# A nanobody against a bacterial Nudix hydrolase, mutant by mutant

The starting design was a 120-residue nanobody that sat against its target, a bacterial Nudix hydrolase domain-containing protein, mainly through its CDR2 and CDR3 loops. All structures and binding outcomes described here came from a prediction model, and none was measured.

Target sequence: MGFHDLYRMSSHAVITNHQQQVLLLKATYANQAWGLPGGGLDVGETIHQALLRECQEELGCTVEIAYLSGVYYHSAVNSHAFIFRCYLPEQAQIKLSDEHSAYEWFNLDELTDVQQKRVQDCLSFQGMVQSASF

Starting design: QVQLVESGGGMVQPGGSLRLSCAASGFTSDDMTMSWVRRAPGKGPEWVSDILLINGRIWYADSVKGRFTISRDNAKNTLYLQMNSLKPEDTALYYCARIELGFAYGLAHWGQGTQVTVSS

A model of the two together, with the target as the first chain:
Amino acid sequence: MGFHDLYRMSSHAVITNHQQQVLLLKATYANQAWGLPGGGLDVGETIHQALLRECQEELGCTVEIAYLSGVYYHSAVNSHAFIFRCYLPEQAQIKLSDEHSAYEWFNLDELTDVQQKRVQDCLSFQGMVQSASF
Amino acid sequence: QVQLVESGGGMVQPGGSLRLSCAASGFTSDDMTMSWVRRAPGKGPEWVSDILLINGRIWYADSVKGRFTISRDNAKNTLYLQMNSLKPEDTALYYCARIELGFAYGLAHWGQGTQVTVSS
Repeated sequence: MGFHDLYRMSSHAVITNHQQQVLLLKATYANQAWGLPGGGLDVGETIHQALLRECQEELGCTVEIAYLSGVYYHSAVNSHAFIFRCYLPEQAQIKLSDEHSAYEWFNLDELTDVQQKRVQDCLSFQGMVQSASF
Repeated sequence: QVQLVESGGGMVQPGGSLRLSCAASGFTSDDMTMSWVRRAPGKGPEWVSDILLINGRIWYADSVKGRFTISRDNAKNTLYLQMNSLKPEDTALYYCARIELGFAYGLAHWGQGTQVTVSS
């Protein structure tokens, strides 16, 4: 445990449709999992800037950020993930980059326990930023 | 221990059909995705189709929609891929995989693959 210990950081968006289903993207890389829009910070970015940049690249639009709902440490990747409530612009059309092969709307009960917690904390946010370790 | 064993590959002419099987064992929960992924010669992995185990919801890559059908036998813990109207570009090593939904760095299990070759 030193002053020089390093962590990864990432920002991710919780976006819902009218049925309160959550937007996930199917990665073309790694294990090709479904995950929230977002990604790692570039050097010099704030967590908000990274979220907006990643969502613009991945969805082809500028999302509206409502709030930060939680920060979660993921030990498998030594990363702090920042979870934001976001909205698509009115009449936005999702245009995927080559990093993702599909997008889809998922019910909360279709998510893993870890993702379900992060998303539920976001949707039930009452002004206190949540945290957990996984 | 988790094991995935693919079978049913082979050589077929364009327009033909094949049915791939994936026998799965050692799993302890249904909150994951079963997948077909293929790797053509000289190319990286290409996602083909998913089935979500908890509710049977299904997705296909655009390149195979209308031609391929994923299914699962509830009693035998076996995943299938029915491939119709096969094209030369479908030639690949086909893998069955089990992937955690919603976390890109999560656990994935892969089989050894079964070869599908489409040529005249």

Numbering runs sequentially along each chain and follows no antibody scheme.

In CDR2, Asp50 formed a salt bridge with target Lys26, Arg57 paired with target Glu104 and Glu110, and Trp59 rested on target Trp34, Glu104 and Phe106. CDR3 ran along the target loop from Asn31 to Trp34, holding it partly through backbone hydrogen bonds.

## CDR2 and CDR3 around target Trp34

The first mutant changed Phe103 to Gly in CDR3. The phenylalanine had leaned on target His74 and shared a backbone hydrogen bond with target Trp34. The mutant scored level with the start and was not kept. Glycine only brushed the target, and binder Ile99 lost contact with target Asn31, suggesting that these interactions added little on balance.

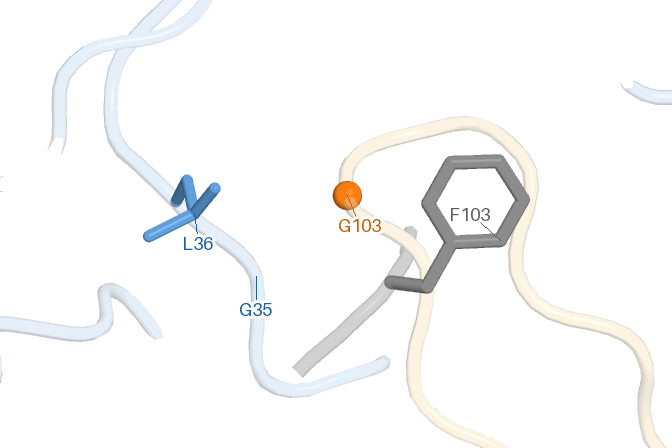
Phe103 to Gly near target Gly35 and Leu36, with the old binder laid onto the new pose; old side chains are gray, new ones orange and target residues blue. Dashes in these pictures mark polar contacts in a single prediction; the text follows the consensus of the predictions, so the two can differ.

Next came Arg57 to Lys together with Leu101 to Val. Besides its salt bridges, Arg57 had hydrogen-bonded to the backbone of target Trp105, while Leu101 lay against target Trp34 and Phe106. The pair scored below the start, with no reliable pose. Lysine keeps the charge but may not reproduce arginine's spread of hydrogen bonds, although either mutation could have been responsible.

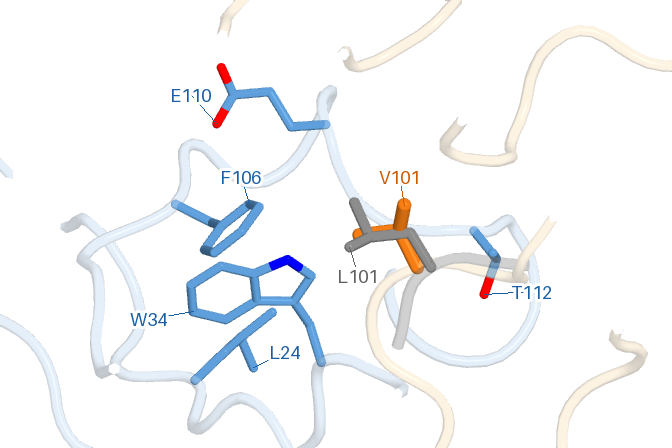
Leu101 to Val beside target Trp34, Phe106, Glu110 and Thr112.

Another mutant replaced the same residues, changing Arg57 to Glu and Leu101 to Glu. It came out behind in the prediction and could not be placed with confidence. Plausibly, one new acid repelled the target's glutamates and the other suited the aromatic patch poorly, but their effects were not separated.

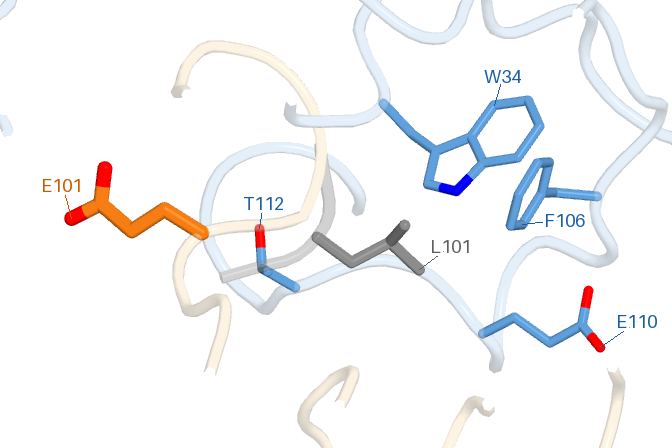
Leu101 to Glu, laid onto the earlier design's pose, near target Trp34, Phe106 and Glu110.

Glu100 to Met altered a CDR3 residue that only grazed target Ala33. The mutation was predicted to weaken binding, and no dependable pose emerged. So faint a contact does not explain the loss.

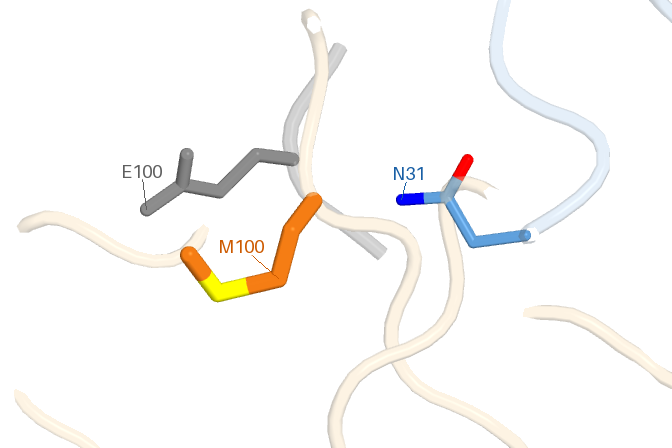
Glu100 to Met, laid onto the earlier design's pose, near target Asn31.

Ile54 to Asn was then combined with Glu100 to Trp. Both old residues were peripheral, just reaching target Asp109 and Ala33 respectively. This mutant scored below the start, and its placement was uncertain. Glu100 might support the shape of CDR3, which would fit both of its replacements, though Asn54 could also have contributed here.

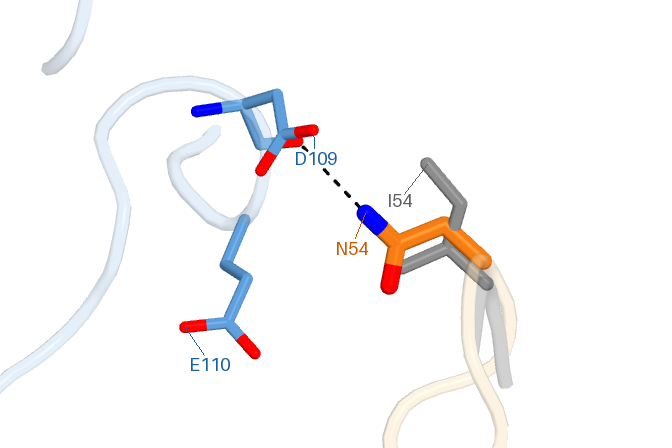
Ile54 to Asn beside target Asp109 and Glu110.

Leu101 to Gly, still on the starting design, removed the side chain lying on target Trp34 and Phe106. It scored far above the start and became the best design so far. Glycine itself made only faint contact, but Met32 in the binder's CDR1 now settled onto target Trp34, Phe106 and Thr112. Removing the side chain probably made room for the methionine, which valine or glutamate would have done less readily.

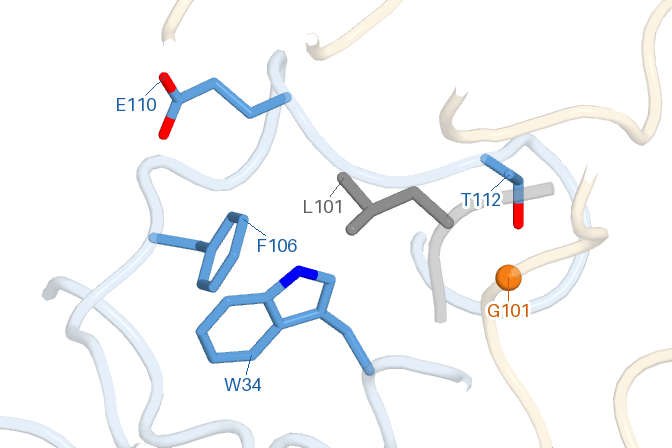
Leu101 to Gly among target Trp34, Phe106, Glu110 and Thr112.

## CDR3 near target His12 and Arg118

With Gly101 in place, the next mutation was Ala104 to Asp. Alanine's contact had been a hydrogen bond from its backbone to target Asn31. The change was predicted to strengthen binding and was carried forward. Aspartate formed a salt bridge with target Arg118 and hydrogen bonds to target His12 and the backbone of target Leu36. Binder Trp59 also gained a hydrogen bond to target Glu104. The carboxylate apparently satisfied polar partners that a methyl group could not.

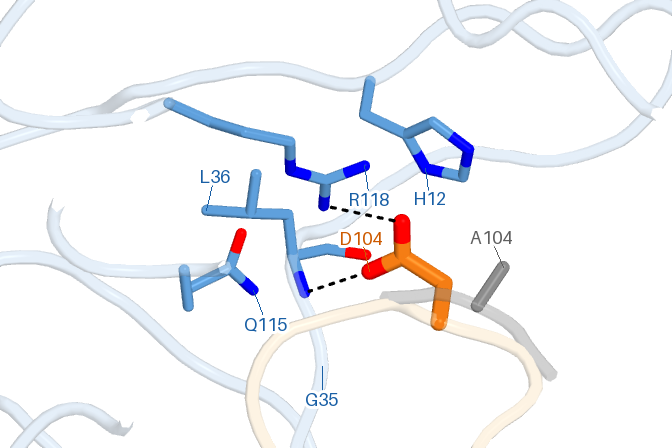
Ala104 to Asp with target His12, Leu36 and Arg118.

Gly102 to Tyr put a ring where the binder now only skimmed target Thr112, Gln115 and Arg118. The prediction was about unchanged, so glycine stayed. Tyrosine lay against target His74 and Val114 and bonded through its backbone to target Gln115, while binder Phe103 reached target Val77. Those gains may have been offset by the cost of fitting a large residue into the loop.

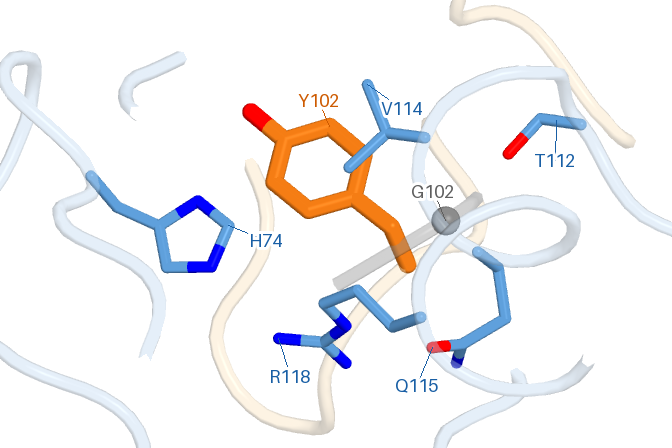
Gly102 to Tyr near target His74, Val114 and Gln115.

## CDR2 facing target Lys26 and Glu104

Asp50 to Asn neutralized the residue that paired with target Lys26 and hydrogen-bonded to target Trp34. It scored far below the best design so far and gave no trustworthy pose. Because asparagine is nearly the same shape as aspartate, the missing charge was the likely cause.

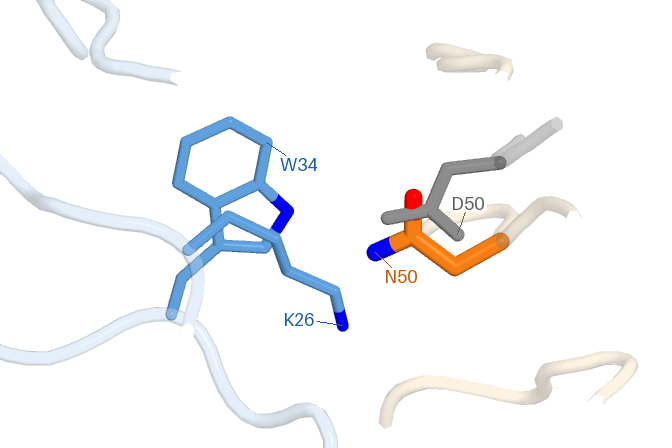
Asp50 to Asn beside target Lys26 and Trp34.

Trp59 to Arg replaced the ring covering target Trp34, Glu104 and Phe106. The mutant came out far behind in the prediction. Arginine still touched target Trp34 and made a salt bridge with target Glu104, but it no longer reached target Phe106, which binder Leu52 now contacted. An extra charge pair seems to have been a poor substitute for a broad aromatic surface.

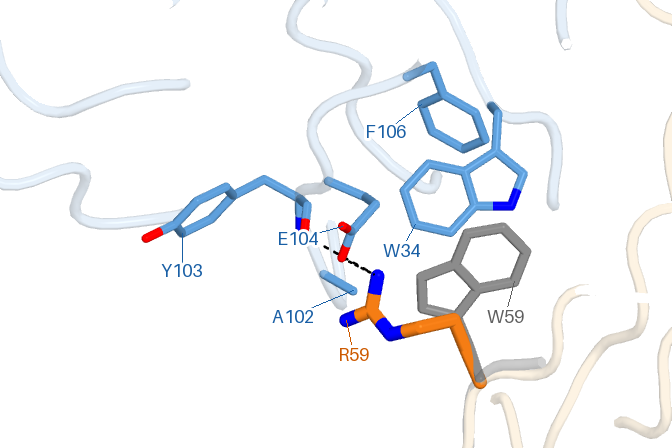
Trp59 to Arg against target Trp34, Glu104 and Phe106.

## CDR3 along the target's Asn31 loop

Gly106 to Tyr added a side chain to a residue whose backbone hydrogen-bonded to target Asn31. It was predicted to weaken binding. The ring rested on target Asn31 and Ala33, but the hydrogen bond was gone, perhaps because the added bulk displaced the backbone.

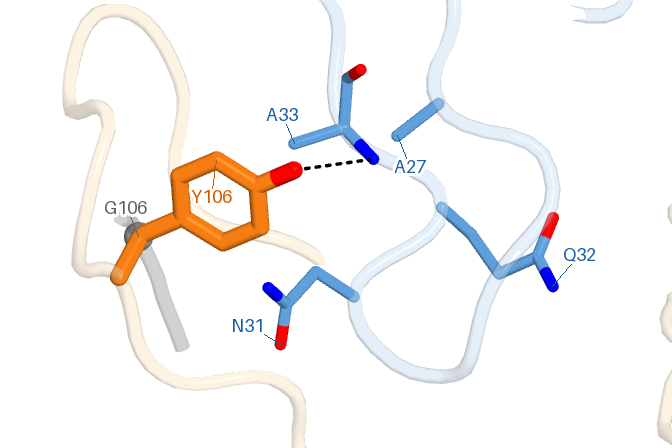
Gly106 to Tyr near target Asn31, Gln32 and Ala33.

Gly106 to Leu put an aliphatic group at the same hydrogen-bonding position. This mutant scored below the best design so far. Leucine touched target Ala33 and likewise lost the bond to target Asn31. Both results suggest that the close backbone approach depended on glycine's small size or flexibility.

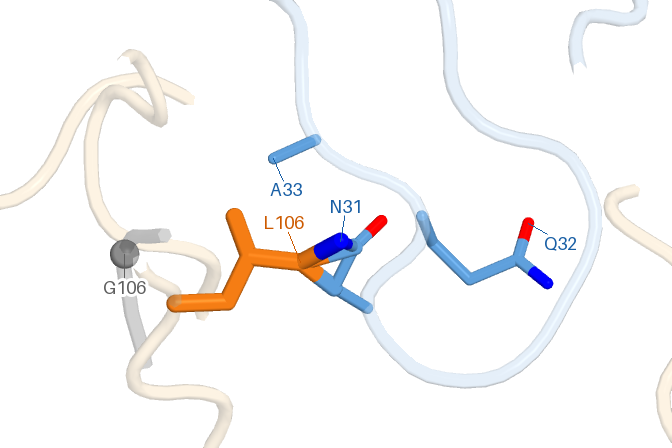
Gly106 to Leu near target Asn31, Gln32 and Ala33.

Leu107 to Ala trimmed a residue that scarcely reached target Asn31. It came out ahead in the prediction and joined Gly101 and Asp104 in the best design so far. Alanine had no consistent target contact, but binder Phe103 shifted from target His74 to target Ala27, Gly35 and Leu36, and binder Tyr105 left target Val77. The benefit was probably indirect, with a smaller residue letting CDR3 settle differently.

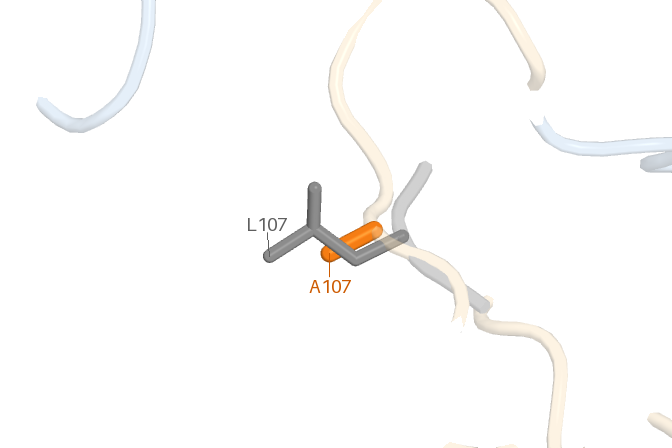
Leu107 to Ala, with no target residue close enough to be drawn.

Phe103 to Gly was then tried in this new setting, where the ring lay on target Ala27, Gly35 and Leu36 and the backbone bonded to target Asn31. The mutant roughly tied with the best design so far and was set aside. Glycine stayed only loosely in touch with the target loop, so the ring again appeared dispensable.

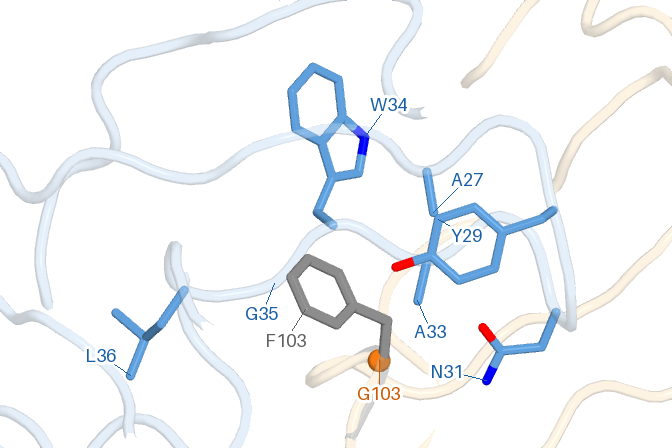
Phe103 to Gly among target Ala27, Asn31, Gly35 and Leu36.

Gly102 to Arg changed a residue that, in this design, shared a backbone hydrogen bond with target Trp34. It was predicted to weaken binding greatly. Arginine lost that bond and instead engaged target Thr112, Val114 and Gln115, while binder Phe103 moved back to target His74. Since tyrosine had been tolerated earlier, size alone is an unlikely explanation. Positive charge near target Arg118, or disruption of the resettled loop, may have mattered more.

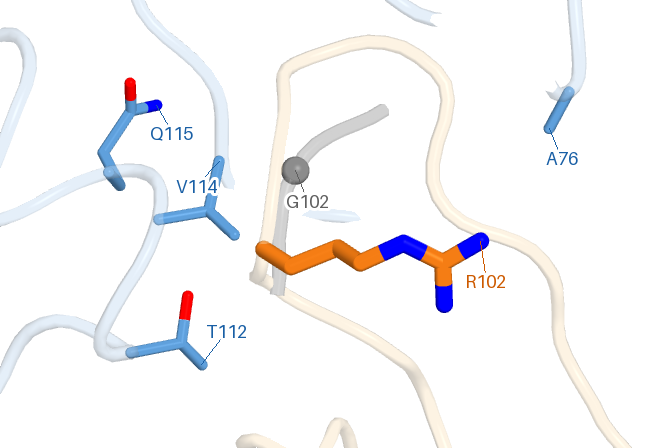
Gly102 to Arg near target Thr112, Val114 and Gln115, with the old binder laid onto the new pose.

## Across the three CDRs

One mutant paired Trp59 to Gln with Asp104 to Phe. Trp59 had covered target Trp34, Glu104 and Phe106, and Asp104 had held target His12 and Arg118. It scored far below the best design so far, with no convincing pose. Losing aromatic packing and losing a salt bridge could both have been costly, but their shares are unknown.

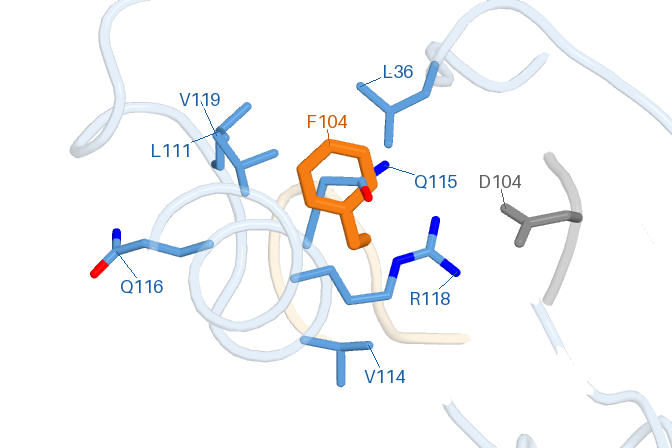
Asp104 to Phe, laid onto the earlier design's pose, near target Leu36, Gln115 and Arg118.

Another paired Ser35 to Asp in CDR1 with Phe103 to Gly. Serine had just reached target Lys26, while Phe103 lay on target Ala27, Gly35 and Leu36. The mutant came out ahead in the prediction, and both mutations were kept. Asp35 formed a salt bridge with target Lys26 alongside binder Asp50, and Gly103 retained the backbone bond to target Asn31. Because Gly103 alone had made little difference on the same background, the new charge pair likely drove the gain, though Asp35 was never tested by itself.

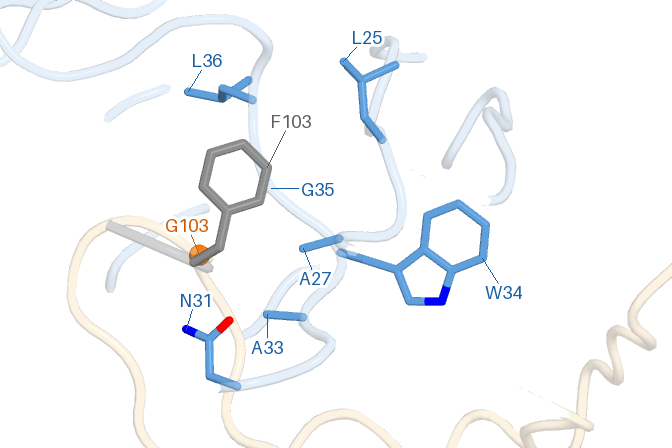
Phe103 to Gly beside target Ala27, Asn31, Trp34, Gly35 and Leu36.

## The whole interface

The best design overall carried Ser35 to Asp, Leu101 to Gly, Phe103 to Gly, Ala104 to Asp and Leu107 to Ala. It scored far above the start, with a confidently predicted interface.

Final design: QVQLVESGGGMVQPGGSLRLSCAASGFTSDDMTMDWVRRAPGKGPEWVSDILLINGRIWYADSVKGRFTISRDNAKNTLYLQMNSLKPEDTALYYCARIEGGGDYGAAHWGQGTQVTVSS

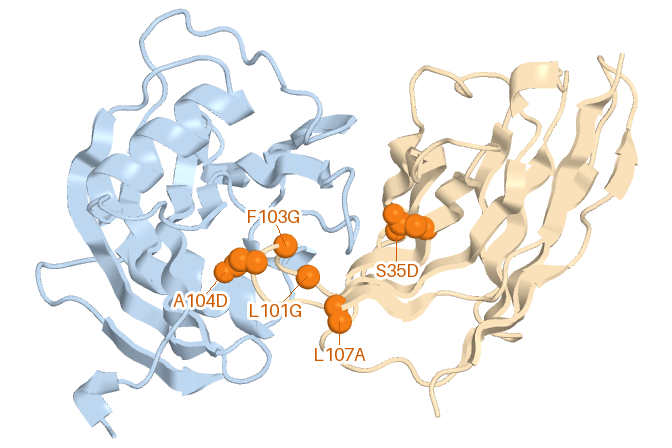
The final complex, with the target pale blue, the binder pale orange and side chains that differ from the start as orange spheres.

The predictions favored acidic side chains facing the target's basic ones: Asp35 and Asp50 at target Lys26, and Asp104 at target Arg118 and His12. They also favored broad nonpolar cover around target Trp34, supplied by binder Trp59 and Met32. Binder Arg57 bridged target Glu104 and Glu110, and binder Tyr105 ended up against target His74, Val114 and Arg118, although neither binder position was tested alone.

Elsewhere in CDR3, the predictions favored small residues: glycine at 101, apparently to admit Met32, glycine at 106 for the backbone bond to target Asn31, and alanine at 107. Position 103 accepted either phenylalanine or glycine. The changes they argued against were neutralizing Asp50, trading Trp59 or Gly102 for arginine, adding bulk at 106 and, for reasons the contacts left unclear, replacing Glu100.